# Exploring a minibinder against a Zooshikella ParB/Sulfiredoxin domain

The target is a ParB/Sulfiredoxin domain-containing protein from Zooshikella.

Target sequence: MSNDYGYDIKLINVNKIIATEHHCKEHAYKLSQIIKVESVWTDPLIIEKNKFFVMDGHHRLAAAQLLGFSYIPCILLEYSDTRLSVSSWRSEFEITESLINQYVQKQALLPYKTTRHTLNPKPKKIKITINELTQNESTCSYAF

Starting binder sequence: MSKLSESTREIIRLIVEDQDDPVRGLEAALGILKRRGISVSLEDIKEVFREADYDDDYYEEDKKEFSEIIRRIQQ

Here is the predicted structure of the unmutated complex.
């Protein structure tokens, strides 16, 4: 079956995921309300495999925090993955893993809408109920 | 103008803007609309993008994939 093209998708504890960019609070709030009504999560975040810093999904992370979720579905990638393309929304920045690591190490955030991470092939949508994402860690047998 | 309600237009703008890949964003937005029984045309999407000040080049670069997704999801 041609499923997810070998993307590694896991439920990751929200508290372990590290934001790398500022986000729009109004966007995150509105997104949280949509997710609540839909009652399913369909688009995993894209995060760095070892340190769990966000590549794509800052508003989805903030929305999950607003909704009190324990877990978020995430695609785990290394920057060396040939399926990953990294670029900038801003013409004045050259975005590299080194730059992103510098900001993370200093506990600093990149400006809103700076980095752009895209995958080819595009990962398939998932379907995980929000109830599965609210379970506490001690009772969830499929959390990592 | 778009015949879509403001709440529908807001879903499209929010969900597309939420992802670094606008094609994946549109697919997610259309999934939500389909679950709500709302059909949209390529012209509706173009008008929503124009209202959101999306660059026309941005839309044109992905236009073929946008058309394919709309056709596939709304069959």
């Amino acid at each position: 079956m041609s499923n997810d093209y070998g993307y590694d998708i896991k439920l990751i504890n929200v508290n372990k995921i590290i934001a790398t960019e500022h986000h729009c609070k109004e966007h995150a709030y509105k997104l949280s309300q949509i997710i609540k009504v839909e009652s399913v999560w369909t688009d995993p975040l894209i995060i760095e495999k070892n340190k769990f810093f966000v590549m794509d999904g800052h508003h989805r992370l903030a929305a999950a925090q607003l909704l009190g979720f324990s877990y978020i579905p995430c695609i785990l990638l290394e920057y060396s993955d040939t399926r990953l393309s990294v670029s900038s929304w801003r013409s004045e920045f050259e975005i590299t893993e080194s730059l992103i690591n510098q900001y993370v190490q200093k506990q600093a955030l990149l400006p809103y809408k700076t980095t752009r991470h895209t995958l080819n092939p595009k990962p398939k949508k998932i379907k995980i109920t929000i109830n599965e994402l609210t379970q506490n860690e001690s009772t969830c047998s499929y959390a990592f | 103008m778009s015949k879509l309600s403001e709440s529908t237009r807001e879903i499209i703008r929010l969900i597309v803007e939420d992802q670094d890949d606008p094609v994946r964003g549109l697919e997610a937005a259309l999934g939500i609309l389909k679950r709500r029984g709302i059909s949209v045309s390529l012209e509706d999407i173009k008008e929503v993008f124009r209202e959101a000040d999306y660059d026309d080049d941005y839309y044109e670069e992905d236009k073929k994939e946008f058309s394919e997704i709309i056709r596939r999801i709304q069959q």

Every structure and binding outcome discussed here is a computational prediction, not a measurement.

## Trial 1: E65->Q

Suppose we introduce E65->Q in helix 4 of the starting binder, our first parent. What happens to binding?

Result: Predicted binding stays put. Glutamate and glutamine both only graze target K122, so the charge seems to contribute little here. Elsewhere, binder D62 gains a salt bridge to target R116, while contacts with target H27 and K125 loosen. The parent, meaning the best design so far, is unchanged.

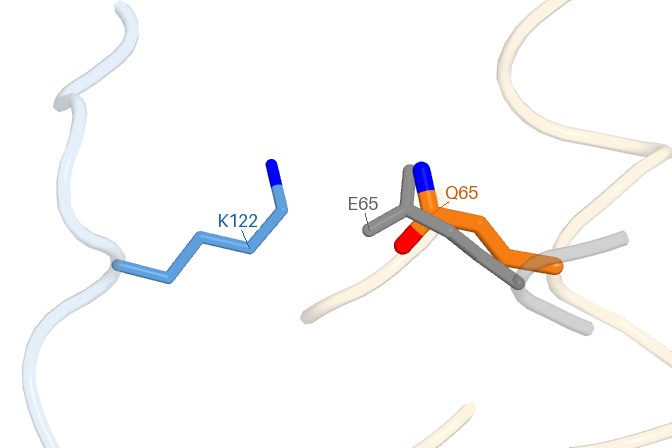
E65->Q near target K122, with the old side chain in gray, the new one in orange and target residues in blue. Each close-up shows one of several predicted models, with close polar atoms joined by dashes; the discussion ignores those that don't recur across predictions.

## Trial 2: I11->V/D20->N

True or false: I11->V/D20->N weakens binding to the target.

Result: True, it is predicted to weaken. Binder position 11, in helix 1, skims target I34 either way. In the following loop, asparagine keeps D20's backbone hydrogen bonds to target D56 and R116, replaces the like-charge pairing with D56 by a hydrogen bond, and trades contact with target W89 for H117. That looks favorable, so the contacts do not readily explain the decline. Both mutations are dropped.

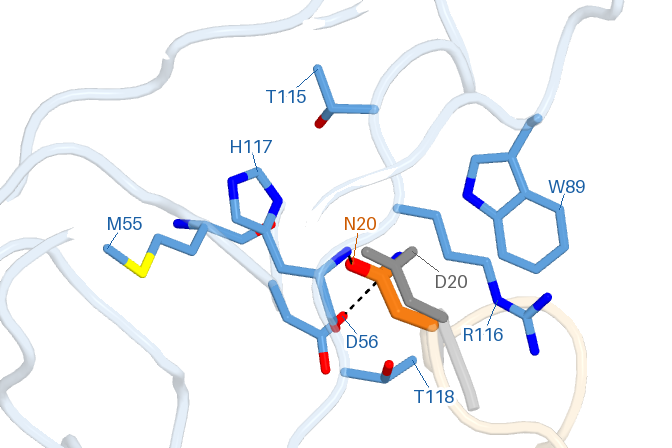
D20->N among target D56, W89, R116 and H117.

## Trial 3: D21->T/V23->E

How does D21->T/V23->E affect the binder's affinity?

Result: Predicted affinity falls sharply. In the parent, loop residue D21 forms a salt bridge with target K122, and V23 in helix 2 rests against the same lysine. Threonine only brushes it, and glutamate finds no steady partner. Binder Q19 and D20 also lose hydrogen bonds to target D43 and D56, suggesting that the whole loop is unsettled. The parent stays.

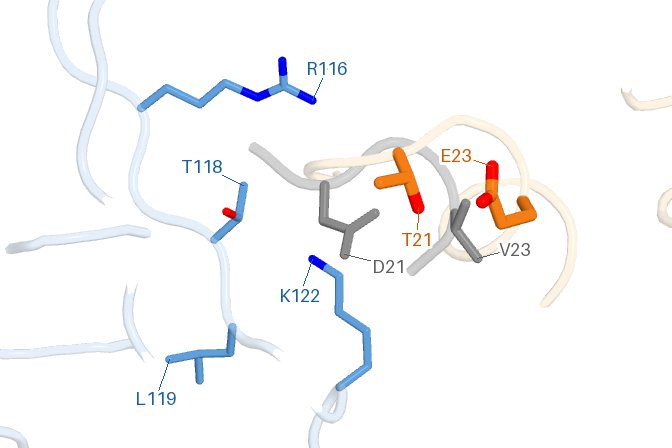
D21->T/V23->E near target R116, T118, L119 and K122.

## Trial 4: R35->K

Weaker or stronger: the binder with R35->K?

Result: Neither, by prediction. From helix 2, lysine makes the same salt bridge to target E38 as arginine, so either positive side chain appears to serve. We keep the parent.

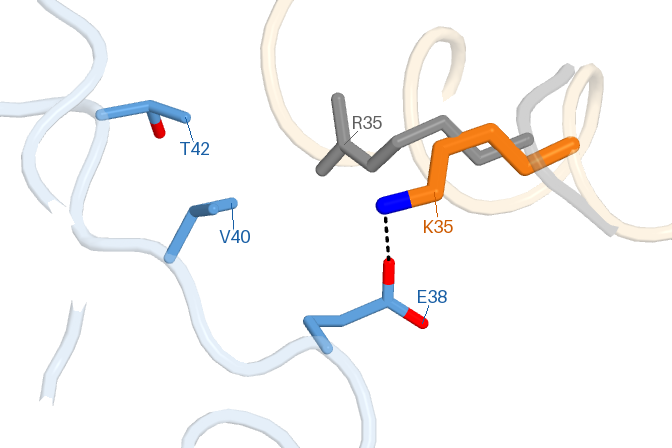
R35->K beside target E38, V40 and T42.

## Trial 5: E17->A

What happens to binding if we introduce E17->A?

Result: Computed binding holds steady. E17, in helix 1, lies against target H27, hydrogen-bonds to Y112 and forms a salt bridge with K113. Alanine retains only a faint touch on H27. Those polar contacts seem dispensable, perhaps because water competes well for them. The mutation is not retained.

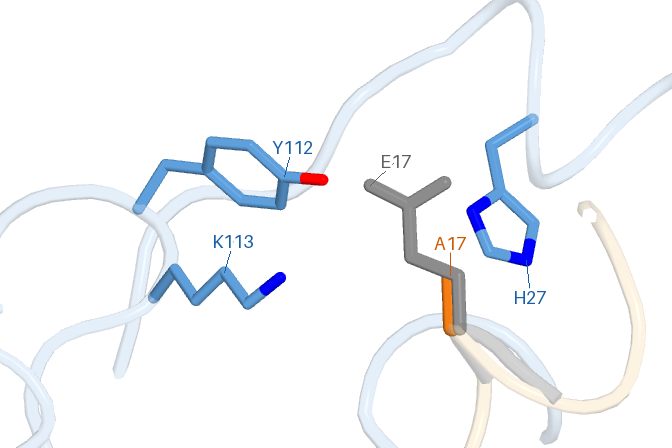
E17->A facing target H27, Y112 and K113.

## Trial 6: R36->K/E65->R

True or false: R36->K/E65->R makes this a weaker binder.

Result: True, the prediction is weaker binding. In helix 2, lysine fails to keep R36's salt bridge with target E38. In helix 4, arginine brings a positive charge close to target K122. Binder contacts with target H27, W89 and K125 also fade. Lost attraction and new repulsion could each contribute, and the parent stands.

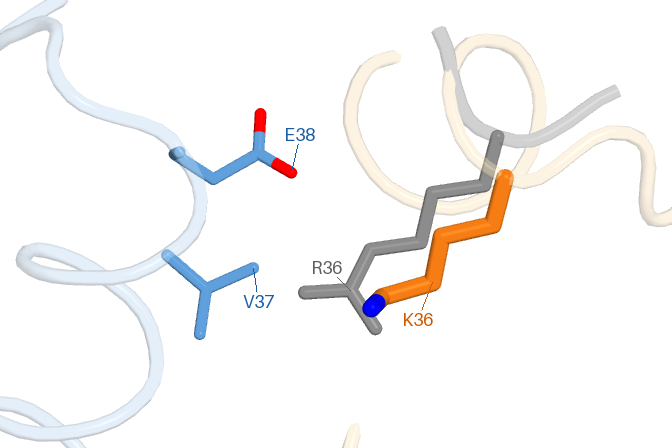
R36->K next to target V37 and E38.

## Trial 7: D21->Q

Evaluate the effect of D21->Q on affinity for the target.

Result: No discernible effect is predicted. Glutamine gives up the salt bridge with target K122, but lies along target T118 and L119 and hydrogen-bonds to the L119 backbone. Binder E65 now pairs with K122. The loop's salt bridge thus appears replaceable when other contacts compensate. D21 stays in the parent.

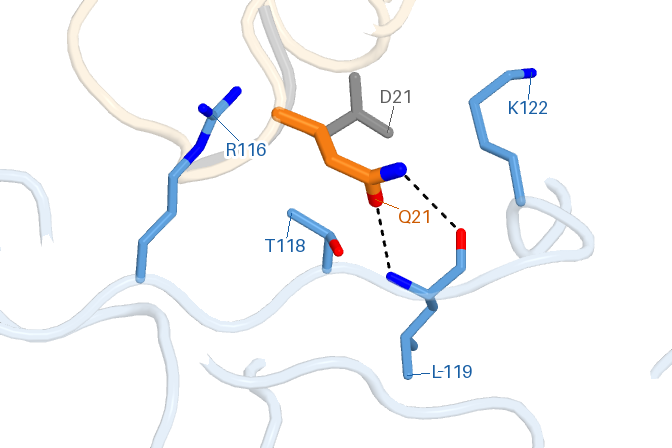
D21->Q beside target T118, L119 and K122.

## Trial 8: P22->K

Is the binder with P22->K weaker or stronger?

Result: Neither, as modelled. Proline, early in helix 2, hardly reaches target R116. Lysine extends to target W89, and binder Y58 gains contact with R116. Any benefit from touching the tryptophan may be offset by bringing a positive charge toward target K113 and R116. The parent is unchanged.

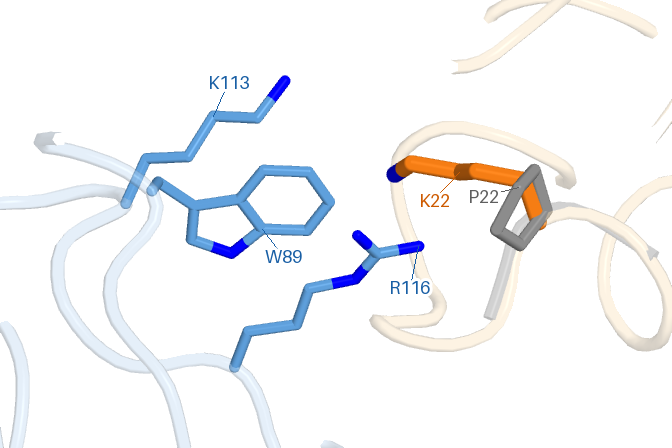
P22->K near target W89, K113 and R116.

## Trial 9: D18->N/D21->K

Suppose we introduce D18->N/D21->K. What happens to binding?

Result: Predicted binding drops steeply, and the binder can no longer be placed with confidence. In the parent, D18 in helix 1 hydrogen-bonds to target H27 and forms a salt bridge with R60, while binder D21 pairs with target K122. Neutralizing one acid and reversing the other's charge plausibly spoils the match to this basic surface, though there are no reliable new contacts to inspect. Neither mutation is kept.

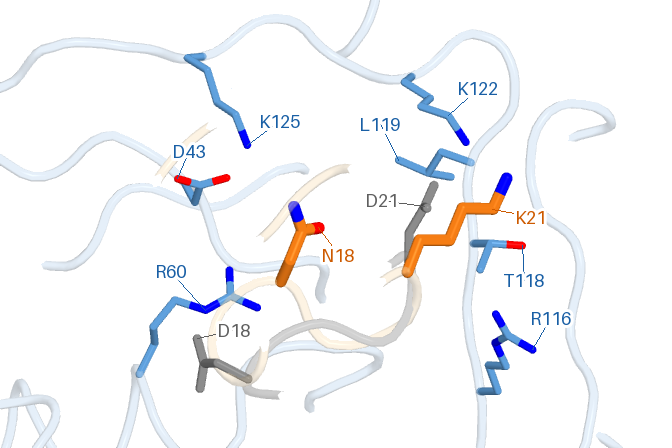
D18->N/D21->K laid onto the parent's pose, near target R60, R116 and K122.

## Trial 10: D20->Y

True or false: D20->Y weakens the binder's hold on the target.

Result: True, it is predicted to be much weaker. Tyrosine reaches target I46, H117, T118 and L119, but D20's hydrogen bonds to target R116 and H117 disappear. Neighboring binder Q19 loses its hold on target D43 and R60. The bulky ring probably displaces the loop, costing more than its new contacts return. The parent stays.

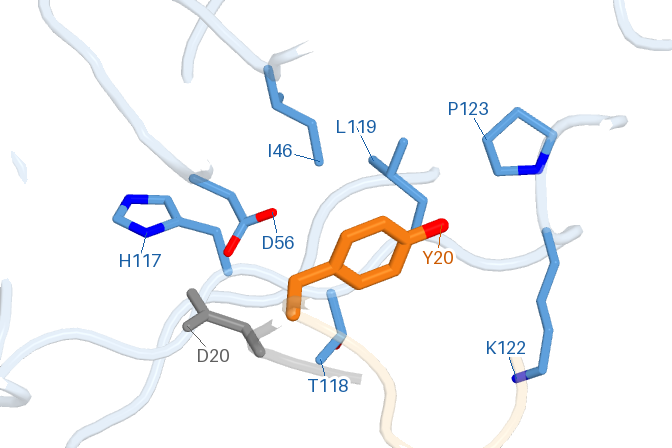
D20->Y among target I46, D56, H117, T118 and L119.

## Trial 11: P22->L

What effect does P22->L have on affinity?

Result: Predicted affinity increases. Where proline only skirts target R116, leucine settles against target W89. Binder D20 also gains a hydrogen bond to that tryptophan. Lysine reaches W89 too, without benefit, which suggests that the aromatic ring and its basic surroundings prefer an uncharged, hydrophobic partner. This design becomes the parent.

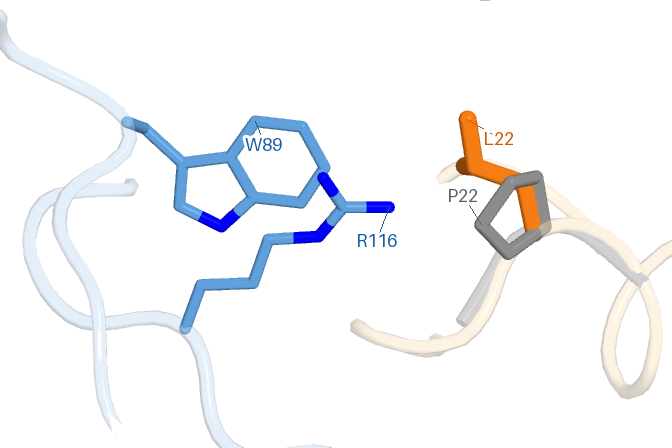
P22->L beside target W89 and R116.

## Trial 12: Q19->M/R36->E

Weaker or stronger: the binder with Q19->M/R36->E?

Result: Weaker, by prediction. In the loop, methionine still touches target D43 but loses glutamine's hydrogen bond to it and the contact with target R60. Glutamate at binder position 36 forfeits the salt bridge to target E38 and has no steady contact. Either loss could matter, and new contacts with target H59 and K113 apparently do not compensate. Both mutations are dropped.

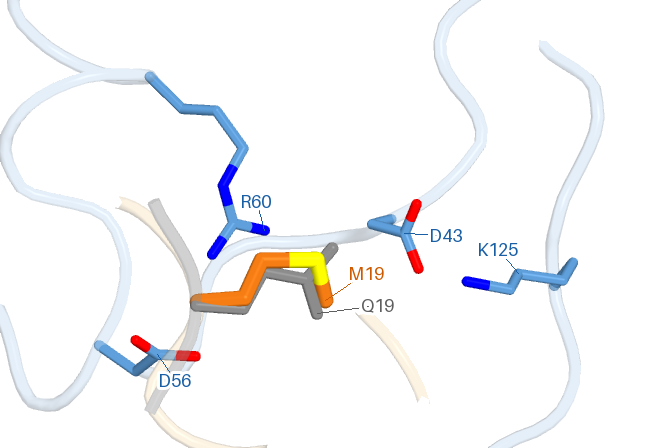
Q19->M near target D43, D56 and R60.

## Trial 13: R24->Q/I32->V

What happens to binding when we introduce R24->Q/I32->V in helix 2?

Result: Predicted binding increases. Glutamine gives up R24's salt bridge with target D43 but removes a positive charge near target K125, while keeping contact with K122 and hydrogen bonds to P123 and K125. Valine rests against target E38 as isoleucine does. Binder I11 and D18 gain contacts with target I34 and H59, respectively. Relief of repulsion is a plausible explanation, though neither mutation is tested alone. Both join P22->L in the new parent.

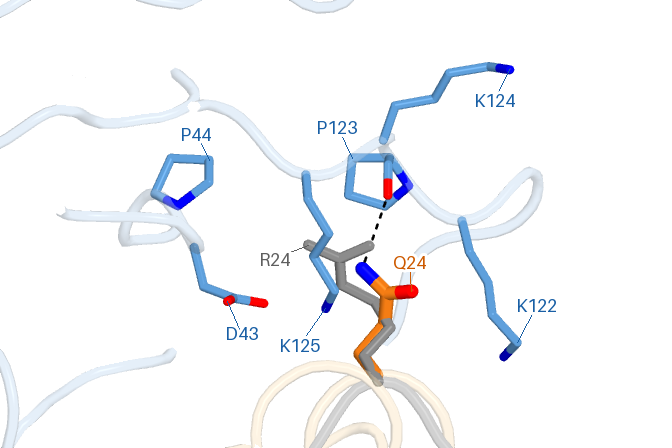
R24->Q near target D43, K122, P123 and K125.

## Trial 14: E10->L

True or false: E10->L makes this a weaker binder.

Result: False; predicted binding barely shifts. E10, in helix 1, leans on target K30 and forms a salt bridge with it, whereas leucine scarcely touches it. This ion pair seems to add little. We keep the parent.

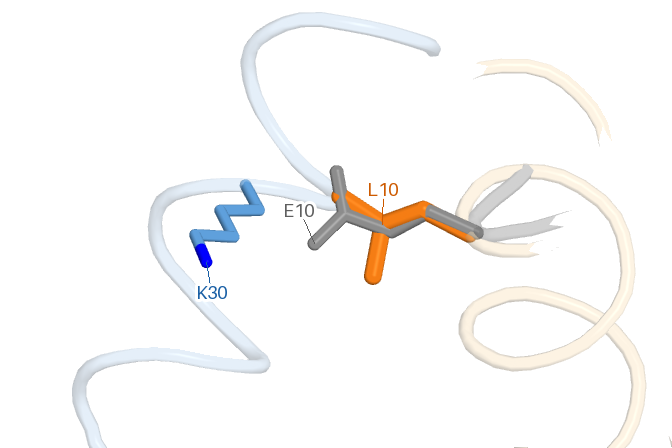
E10->L beside target K30.

## Trial 15: R13->E/Y58->E

Evaluate the effect of R13->E/Y58->E on affinity.

Result: Predicted affinity decreases. Binder position 13, in helix 1, has no steady target contact either way. In helix 4, glutamate exchanges Y58's packing against target W89 and R116 for a salt bridge with R116. Binder L22 loses W89 as well. Weakened hydrophobic contact is a likely cause, although an effect of R13->E cannot be excluded. The parent stands.

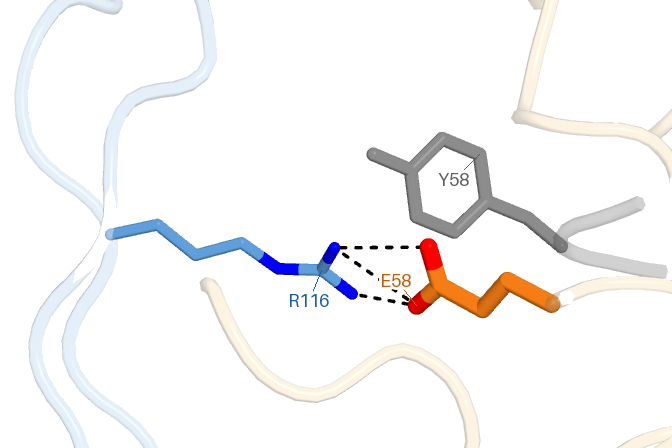
Y58->E near target R116, with the parent laid onto the new pose.

## Trial 16: I15->F/D20->L

Is the binder with I15->F/D20->L weaker or stronger?

Result: Much weaker, as modelled. In helix 1, phenylalanine presses against target L31 and I34, which isoleucine only brushes, but binder I11 and L14 lose contact with I34. Leucine keeps D20's backbone hydrogen bonds to target D56 and R116 but loses those to W89 and H117. Crowding in the helix, lost polar contacts in the loop, or both may be responsible. Neither mutation is kept.

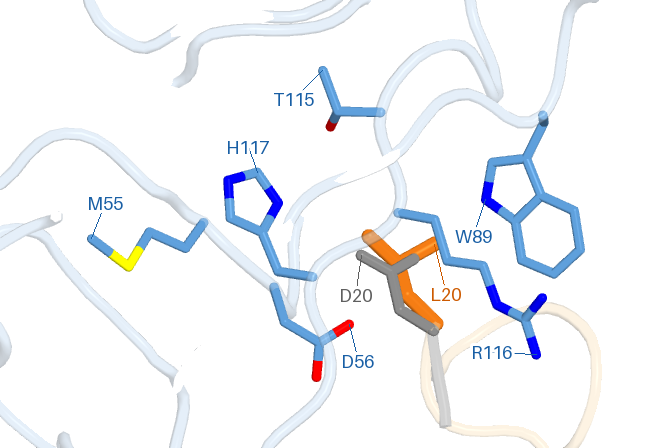
D20->L among target D56, W89, R116 and H117.

## What the predictions favor

The best design carries P22->L/R24->Q/I32->V. It is predicted to bind better than the start, with a confidently modelled interface.

Final binder sequence: MSKLSESTREIIRLIVEDQDDLVQGLEAALGVLKRRGISVSLEDIKEVFREADYDDDYYEEDKKEFSEIIRRIQQ

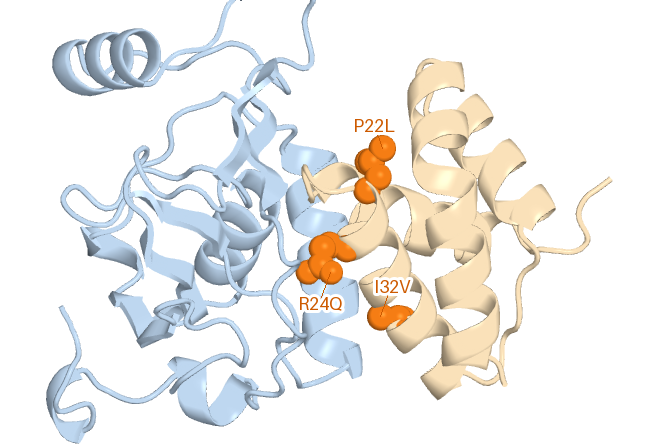
The final complex, with the target in pale blue, the binder in pale orange and side chains that differ from the start as orange spheres.

The predictions favor a polar, acidic stretch at the heart of the interface. Binder D18 pairs with target R60, Q19 hydrogen-bonds to target D43, and D20 sits among target D56, W89, R116 and H117. Every design replacing D20 fares worse, although only tyrosine is tested alone. Binder position 21 accepts aspartate or glutamine.

Around this stretch, the models favor hydrophobic contact: binder L22 and Y58 against target W89, I11 and L14 against target I34, and V23 along target K122. Neutral glutamine appears to suit binder position 24, near target K125. Target E38 is met by positive side chains, either arginine or lysine at binder position 35 and probably best arginine at 36. The salt bridges of binder E10 and E17 each appear optional.

The predictions argue against a bulky side chain at binder position 20 and, less certainly because those mutations come in pairs, against positive charge near target K122, removing D18's charge, or trading contact with target W89 for a salt bridge.